# Substitutions in a minibinder against the YjcQ protein

Target, YjcQ protein: MAKDDYFVLAYRILRYLYECFKAGEQAELEMFGPDALGINNGYWINLLESLVVEGYITGISFRSAVGRIHEAKVYGAKITQKGIEFLEDNSKMKKAAQFLRSVKETVPGL

Starting binder: QKKSKKEIMKEQAREKAEQLFEEAQALNLDFDEALDFFDENFAGKSGYSAKTVFMVFAFFMDLLIAASQ

This is the structural model for those sequences.
Amino acid sequence: MAKDDYFVLAYRILRYLYECFKAGEQAELEMFGPDALGINNGYWINLLESLVVEGYITGISFRSAVGRIHEAKVYGAKITQKGIEFLEDNSKMKKAAQFLRSVKETVPGL
Amino acid sequence: QKKSKKEIMKEQAREKAEQLFEEAQALNLDFDEALDFFDENFAGKSGYSAKTVFMVFAFFMDLLIAASQ
Repeated sequence: MAKDDYFVLAYRILRYLYECFKAGEQAELEMFGPDALGINNGYWINLLESLVVEGYITGISFRSAVGRIHEAKVYGAKITQKGIEFLEDNSKMKKAAQFLRSVKETVPGL
Repeated sequence: QKKSKKEIMKEQAREKAEQLFEEAQALNLDFDEALDFFDENFAGKSGYSAKTVFMVFAFFMDLLIAASQ
């Protein structure tokens, strides 16, 4: 799994926004922008659009600016309940992984 | 040469992340288990700002990804 993998970056963004949510603090673009994530601006915009469309975050709007430049305007990025559930789904994946390991250990020769 | 406050914070976060990663590796945790480990052993503790938790988390996750390759 690469550092620029969609799941990896989505998890980092949502994790930061969840920490801000718990602290009652405004999220800072510097912490989850393209430079912080180590990705190009186009991928960053696509990533944010995906998270907004899926209902994981709010407070971001998107537009094609002059010269067909895609822009993201971050006016108050916040994680939603669905985004928080996404973070907690790692425990469901953890339980599924543990179940599969348990089945493997019970099956002879595997 | 004098290091900036940002550089000092990054170095401290990286050192903490390396410490947590070594602990997770010693327990043979998979990727998802290591994320829970981070929450229980660092993020869930009092006294850390959102920025501090995220900086340590980012380095920790980088180490997990590198190890899973």

All structures and effects on binding described here came from computation, not from experiment.

Step 1. The substitution p.Phe42Tyr, in helix 2 of the binder, was expected to make little difference and was not kept. The binder could not be placed reliably on the target with or without the added hydroxyl, so there were no contacts to compare.

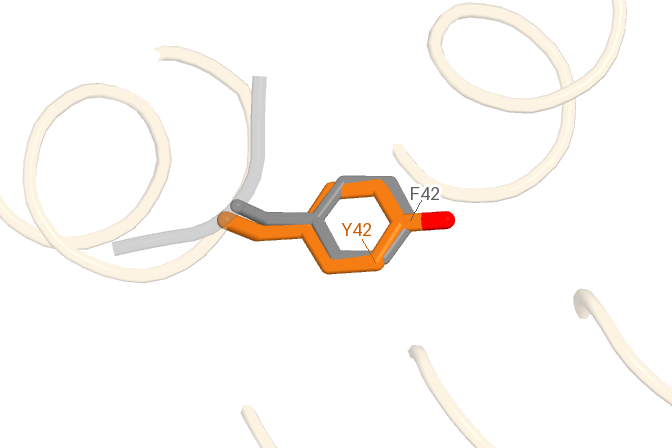
Binder substitution p.Phe42Tyr, with the old side chain gray and the new one orange; target residues, blue in close-ups, were too distant to be drawn. These views use one predicted model apiece and draw its polar contacts as dashes; the text counts only contacts that most of the models share.

Step 2. In helix 3, p.Val53Thr was expected to help, and it gave the best design so far. The binder now took up a defined position, with Thr53 against target Glu19. Threonine has nearly the shape of valine but trades a methyl for a hydroxyl, which may have made it a better neighbor for an acidic side chain.

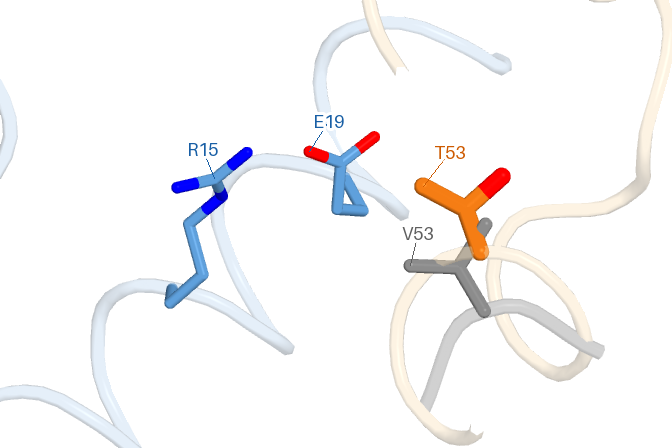
Binder substitution p.Val53Thr beside target Arg15 and Glu19.

Step 3. The helix 3 pair p.Ala50Ser + p.Phe54Gln was expected neither to help nor to hurt, and was dropped. Binder Ala50 had rested on target Glu19 and Cys20, whereas serine only grazed Tyr16, Glu19 and Glu25. Binder Phe54 had lain against target Arg12, Arg15, Tyr16 and Met31; glutamine kept the last two and hydrogen-bonded to the Arg12 backbone. Binder Asp62 lost its salt bridge to target Arg12, but binder Leu35 and Phe57 gained packing, so gains and losses may have cancelled.

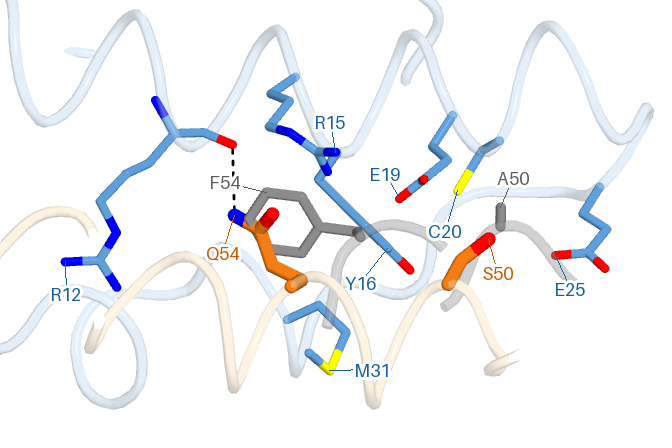
Binder substitutions p.Ala50Ser + p.Phe54Gln among target Arg12, Arg15, Tyr16, Glu19, Cys20, Glu25 and Met31.

Step 4. Together, p.Phe54Tyr + p.Ile65Met in helix 3 were expected to help, and both were carried forward. Tyr54 kept the old ring's packing against target Arg12, Arg15, Tyr16 and Met31. The longer, flexible Met65 settled onto target Met1 and Val8, which isoleucine had hardly reached. That closer fit could explain the gain, although neither substitution was tried alone.

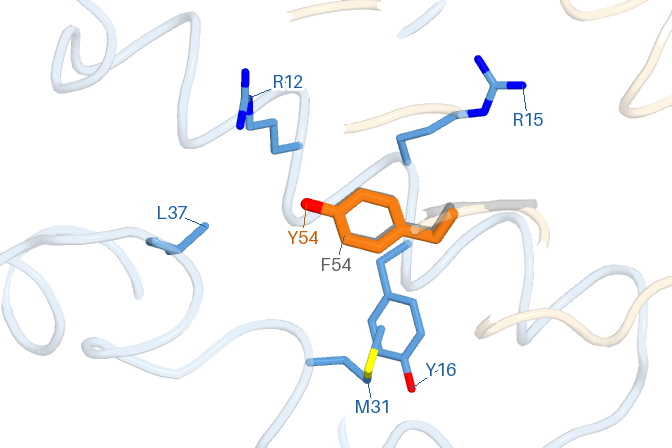
Binder substitution p.Phe54Tyr with target Arg12, Arg15, Tyr16, Met31 and Leu37.

Step 5. No real change was expected from p.Ser68Ala, near the end of helix 3, so serine stayed. It had made no lasting contact, and alanine only brushed target Leu100, probably too lightly to matter.

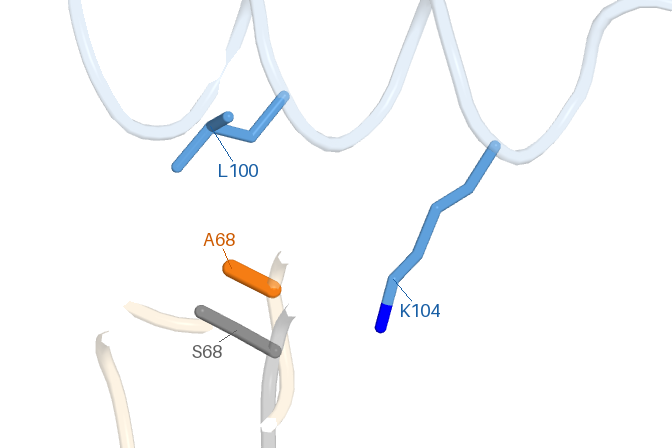
Binder substitution p.Ser68Ala near target Leu100 and Lys104.

Step 6. The substitution p.Ala58Ser, in the middle of helix 3, was expected to help and joined the best design so far. Alanine had scarcely met target Arg12, while serine formed a hydrogen bond to it. Giving the arginine a small polar partner apparently outweighed the loss of a salt bridge between binder Asp62 and target Lys3.

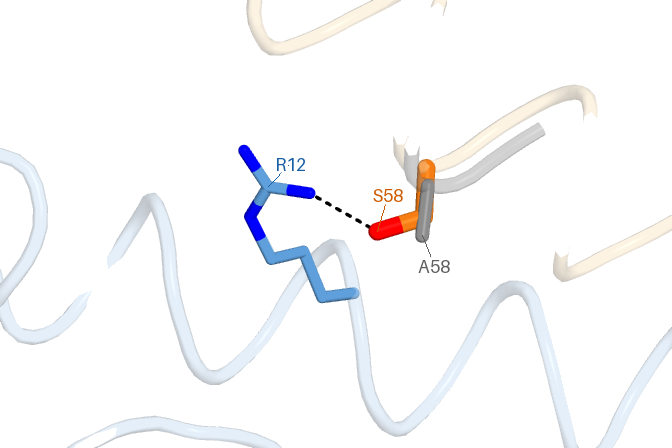
Binder substitution p.Ala58Ser next to target Arg12.

Step 7. The combination p.Phe31Ser + p.Ser49Phe + p.Ala50Ile + p.Phe57Met was expected to hurt badly and was discarded. Binder Phe31 in helix 2 had leaned on target Met93, and loop residue Ser49 had skimmed target Glu25. In helix 3, Ala50 had fitted against target Glu19 and Cys20, with a backbone hydrogen bond to Glu25, and Phe57 had covered target Tyr11 and Arg15. Afterwards the binder had no dependable placement. Lost aromatic packing or crowding around position 50 could have contributed, but the effects could not be separated.

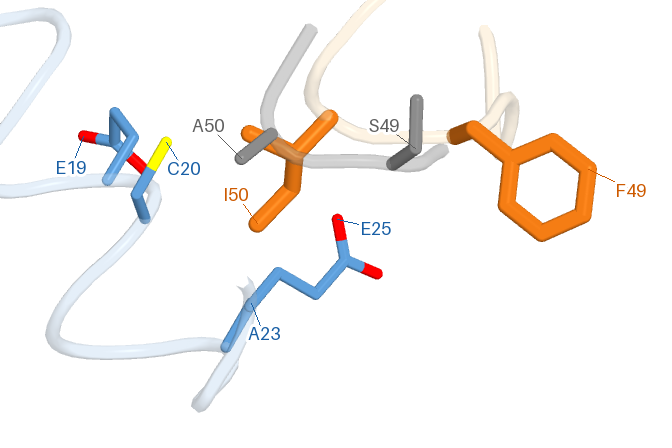
Binder substitutions p.Ser49Phe + p.Ala50Ile with target Glu19, Cys20, Ala23 and Glu25.

Step 8. On its own, p.Phe57Gln in helix 3 was expected to hurt severely, and it was rejected. Once a polar amide replaced the ring lying on target Tyr11 and Arg15, the binder no longer had a clear position. This suggested that the ring was an anchor, as a flat aromatic face pairs well with both tyrosine and arginine.

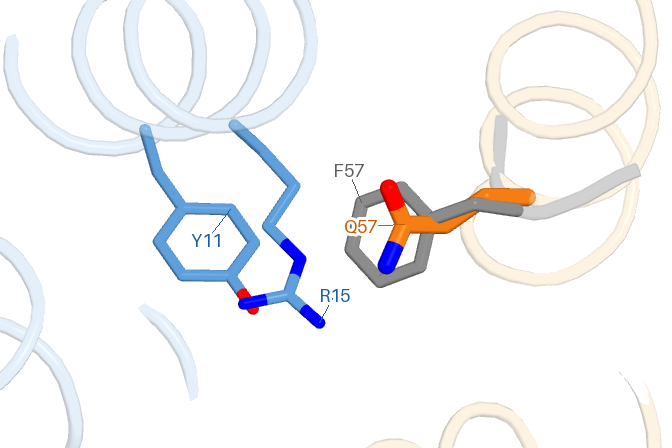
Binder substitution p.Phe57Gln beside target Tyr11 and Arg15.

Step 9. In helix 2, p.Gly44Asn was expected to help and was kept. Glycine had had no stable partner, and asparagine made only glancing contact with target Lys22. However, the binder shifted, bringing its Phe31 onto target Met1 and its Asp32 onto target Lys94. The benefit may have come more from this repositioning than from the asparagine's own contact.

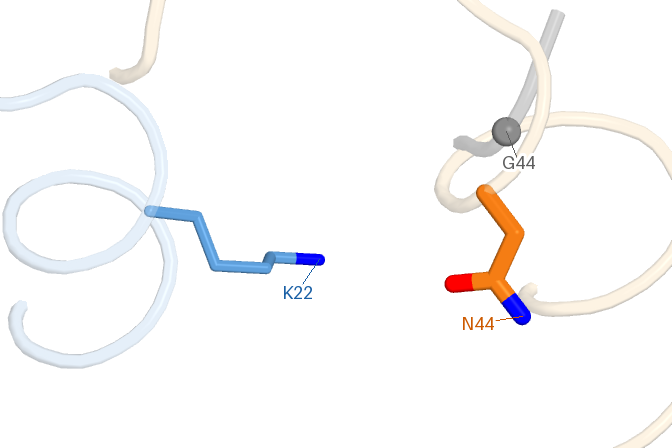
Binder substitution p.Gly44Asn near target Lys22.

Step 10. The helix 3 substitution p.Phe57Arg was expected to hurt greatly and was not adopted. Arginine formed a salt bridge with target Glu19 and still lay against target Arg15, but it put like charges close together and gave up target Tyr11. Binder Ala50 also lost its hydrogen bond to target Glu25, and binder Tyr54 its packing on Arg15. New contacts from binder Tyr54 and Asp62 evidently did not compensate.

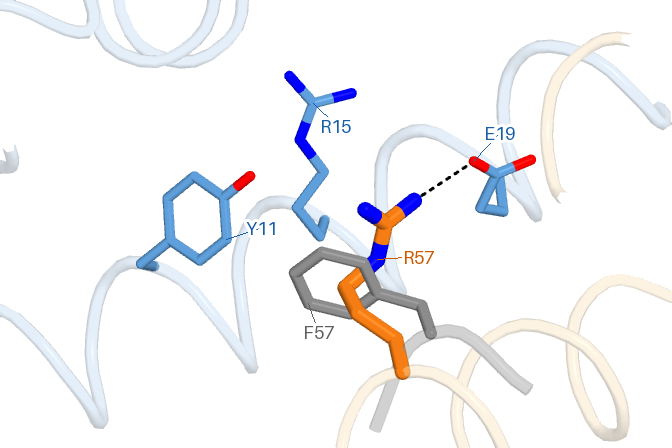
Binder substitution p.Phe57Arg with target Tyr11, Arg15 and Glu19.

Step 11. In the loop before helix 2, p.Asp30Tyr was expected to hurt considerably, so aspartate stayed. Tyrosine packed against target Arg101, which aspartate had only grazed, and binder Glu33 gained a salt bridge to the same arginine. Meanwhile binder Met65 lost contact with target Lys3. Removing a negative charge near Arg101 may have mattered, but the contacts did not account for so large a setback.

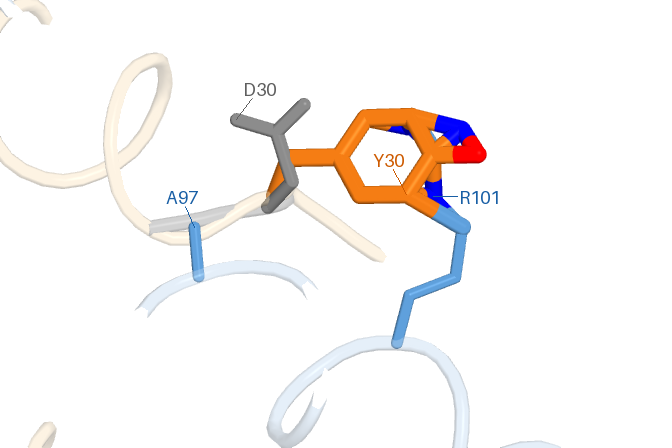
Binder substitution p.Asp30Tyr near target Ala97 and Arg101, with the old binder laid onto the new pose.

Step 12. The set p.Ser49Arg + p.Lys51Tyr + p.Tyr54Trp + p.Ser68Thr, in helix 3 and the loop before it, was expected to hurt badly and was dropped. No reliable arrangement of the complex remained. The serines had touched the target only lightly, but Lys51 had formed salt bridges with target Glu28 and Glu30, and Tyr54 had nestled among target Arg12, Arg15, Tyr16 and Met31. Losing that charge and enlarging that ring were both plausible causes, though neither was isolated.

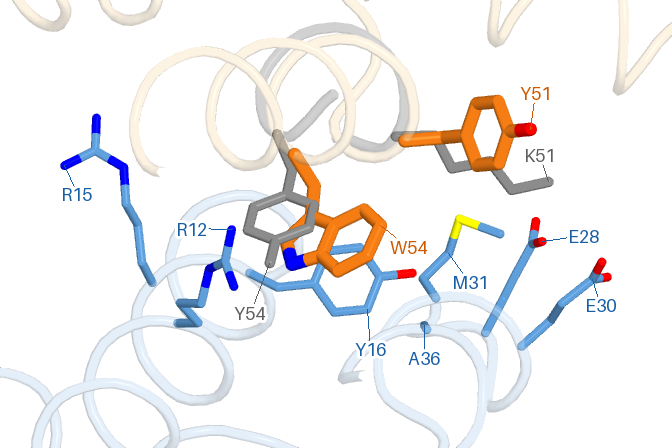
Binder substitutions p.Lys51Tyr + p.Tyr54Trp among target Arg12, Arg15, Tyr16, Glu28, Glu30 and Met31.

Step 13. The loop substitution p.Asp30Trp was expected to hurt and was set aside. In place of aspartate's faint contact with target Arg101, tryptophan lay against both Gln98 and Arg101, while binder Met65 again came away from target Lys3. Both aromatics tried here added local packing yet fared worse, suggesting that a small or acidic residue suited this loop better.

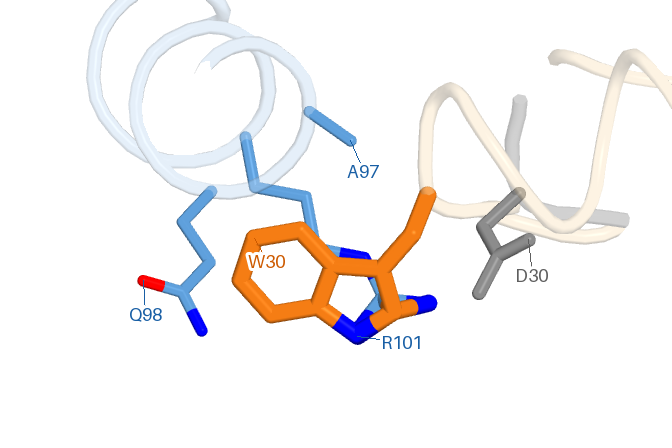
Binder substitution p.Asp30Trp with target Ala97, Gln98 and Arg101.

Step 14. In helix 3, p.Phe57Leu was expected to hurt severely and was not retained. Leucine reached target Arg15 but not Tyr11, which binder Leu35 picked up instead. As in step 10, binder Ala50 lost its hydrogen bond to target Glu25 and binder Tyr54 its packing on Arg15. Polar, charged and aliphatic replacements had all done poorly, so the position seemed to need the aromatic ring and not merely a hydrophobic group.

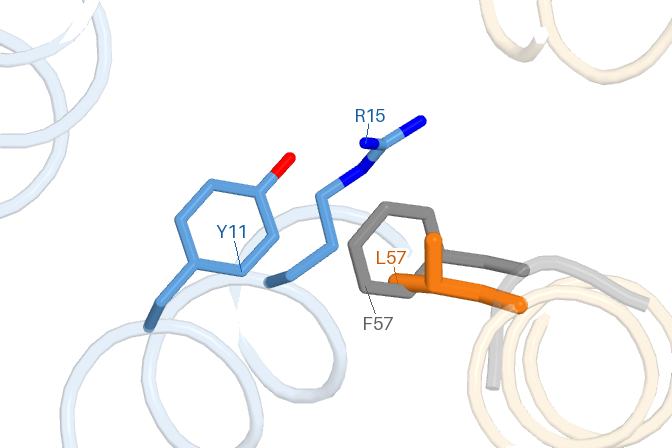
Binder substitution p.Phe57Leu beside target Tyr11 and Arg15.

Step 15. The substitution p.Asp39Gln, in helix 2, was expected to hurt greatly and was rejected. A salt bridge with target Arg15 gave way to packing on that residue and hydrogen bonds to it and to target Glu88. Binder Lys6 also lost its salt bridge to target Glu30, and binder Tyr54 and Met65 lost some packing. A neutral amide was probably a poor substitute for a carboxylate opposite this arginine.

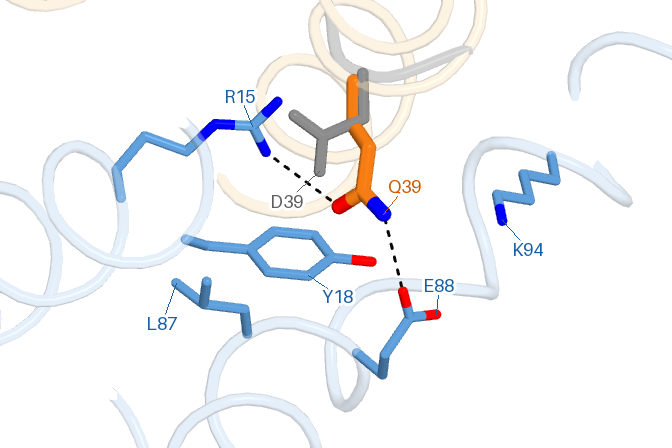
Binder substitution p.Asp39Gln among target Arg15, Tyr18, Leu87, Glu88 and Lys94, with the old binder laid onto the new pose.

Step 16. As a group, p.Phe37Trp + p.Gly47Lys + p.Met61Leu + p.Ser68Ala were expected to help, and all were carried forward. Binder positions 37, in helix 2, and 47, in a loop, had no persistent target contact before or after. In helix 3, Leu61 kept methionine's contact with target Arg12 but not Val8, and position 68 moved its light touch from target Leu100 and Lys104 to Gln98. The binder shifted, so that its Phe31 left target Met1 for Lys94 and Gln98, and its Leu35 also met Lys94. Better seating of helix 2 was a possible explanation, but no single substitution could be credited.

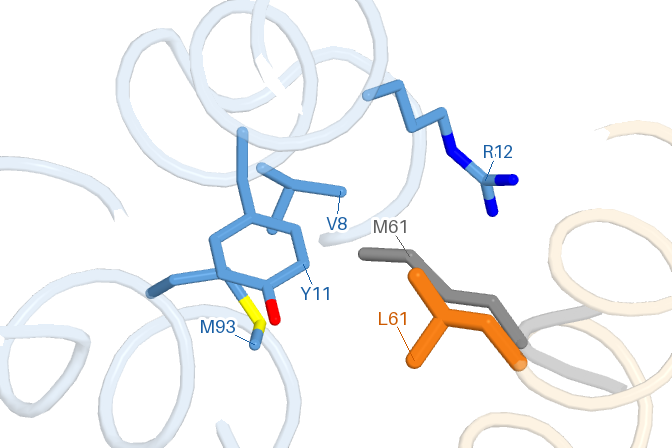
Binder substitution p.Met61Leu with target Val8, Tyr11, Arg12 and Met93.

Step 17. In helix 2, p.Phe38Ser was expected to hurt badly, so phenylalanine stayed. It had only skimmed target Arg15, and serine made no regular contact. Elsewhere, binder Phe31 came away from target Lys94 and Gln98 and binder Met65 from target Ala97, although binder Leu35 and Asp36 gained contacts. The ring may have supported the binder's own fold, holding other residues in place at the interface.

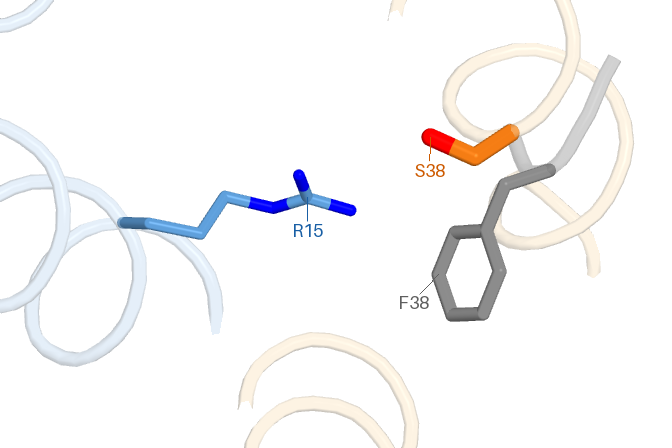
Binder substitution p.Phe38Ser near target Arg15.

The best design overall came from step 16 and was predicted to bind far better than the starting binder, with a confidently modelled interface. It carried p.Phe37Trp + p.Gly44Asn + p.Gly47Lys + p.Val53Thr + p.Phe54Tyr + p.Ala58Ser + p.Met61Leu + p.Ile65Met + p.Ser68Ala.

Final binder: QKKSKKEIMKEQAREKAEQLFEEAQALNLDFDEALDWFDENFANKSKYSAKTTYMVFSFFLDLLMAAAQ

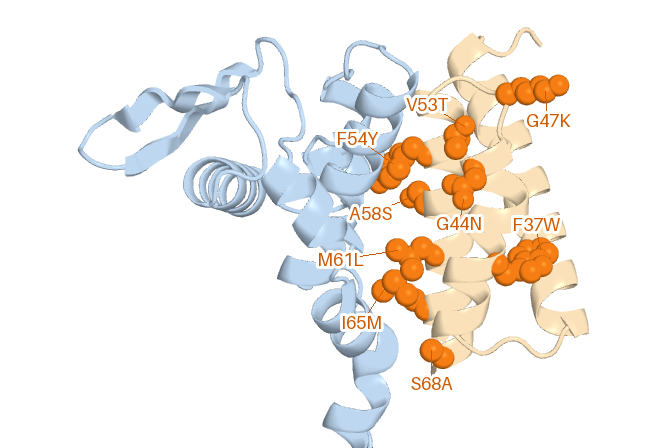
The whole final complex, with the target pale blue, the binder pale orange and the side chains that differ from the start as orange spheres.

The predictions favored a binder that laid helix 3 along target Tyr11, Arg12, Arg15, Tyr16 and Glu19. The clearest preference was for phenylalanine at binder position 57, against target Tyr11 and Arg15. Small hydroxyl side chains suited the charged residues nearby, with Thr53 at target Glu19 and Ser58 at target Arg12. Tyrosine fitted position 54, although glutamine was tolerated there in a paired substitution. Toward the ends of the helix, the best model had a small Ala50 against target Glu19 and Cys20, and a flexible, hydrophobic Met65 against target Ala2, Lys3, Val8 and Ala97.

Around this core, the predictions favored complementary charges, above all binder Asp39 opposite target Arg15. The final model also paired binder Lys51 with target Glu28 and Glu30, Lys6 with target Glu30, Asp32 with target Lys94 and Asp62 with target Arg12, while binder Phe31 rested on target Lys94, Ala97 and Gln98. The changes to avoid in the binder were removing the ring at position 57, neutralizing Asp39, placing a bulky aromatic at position 30 and shrinking Phe38 to serine, even though that residue hardly met the target.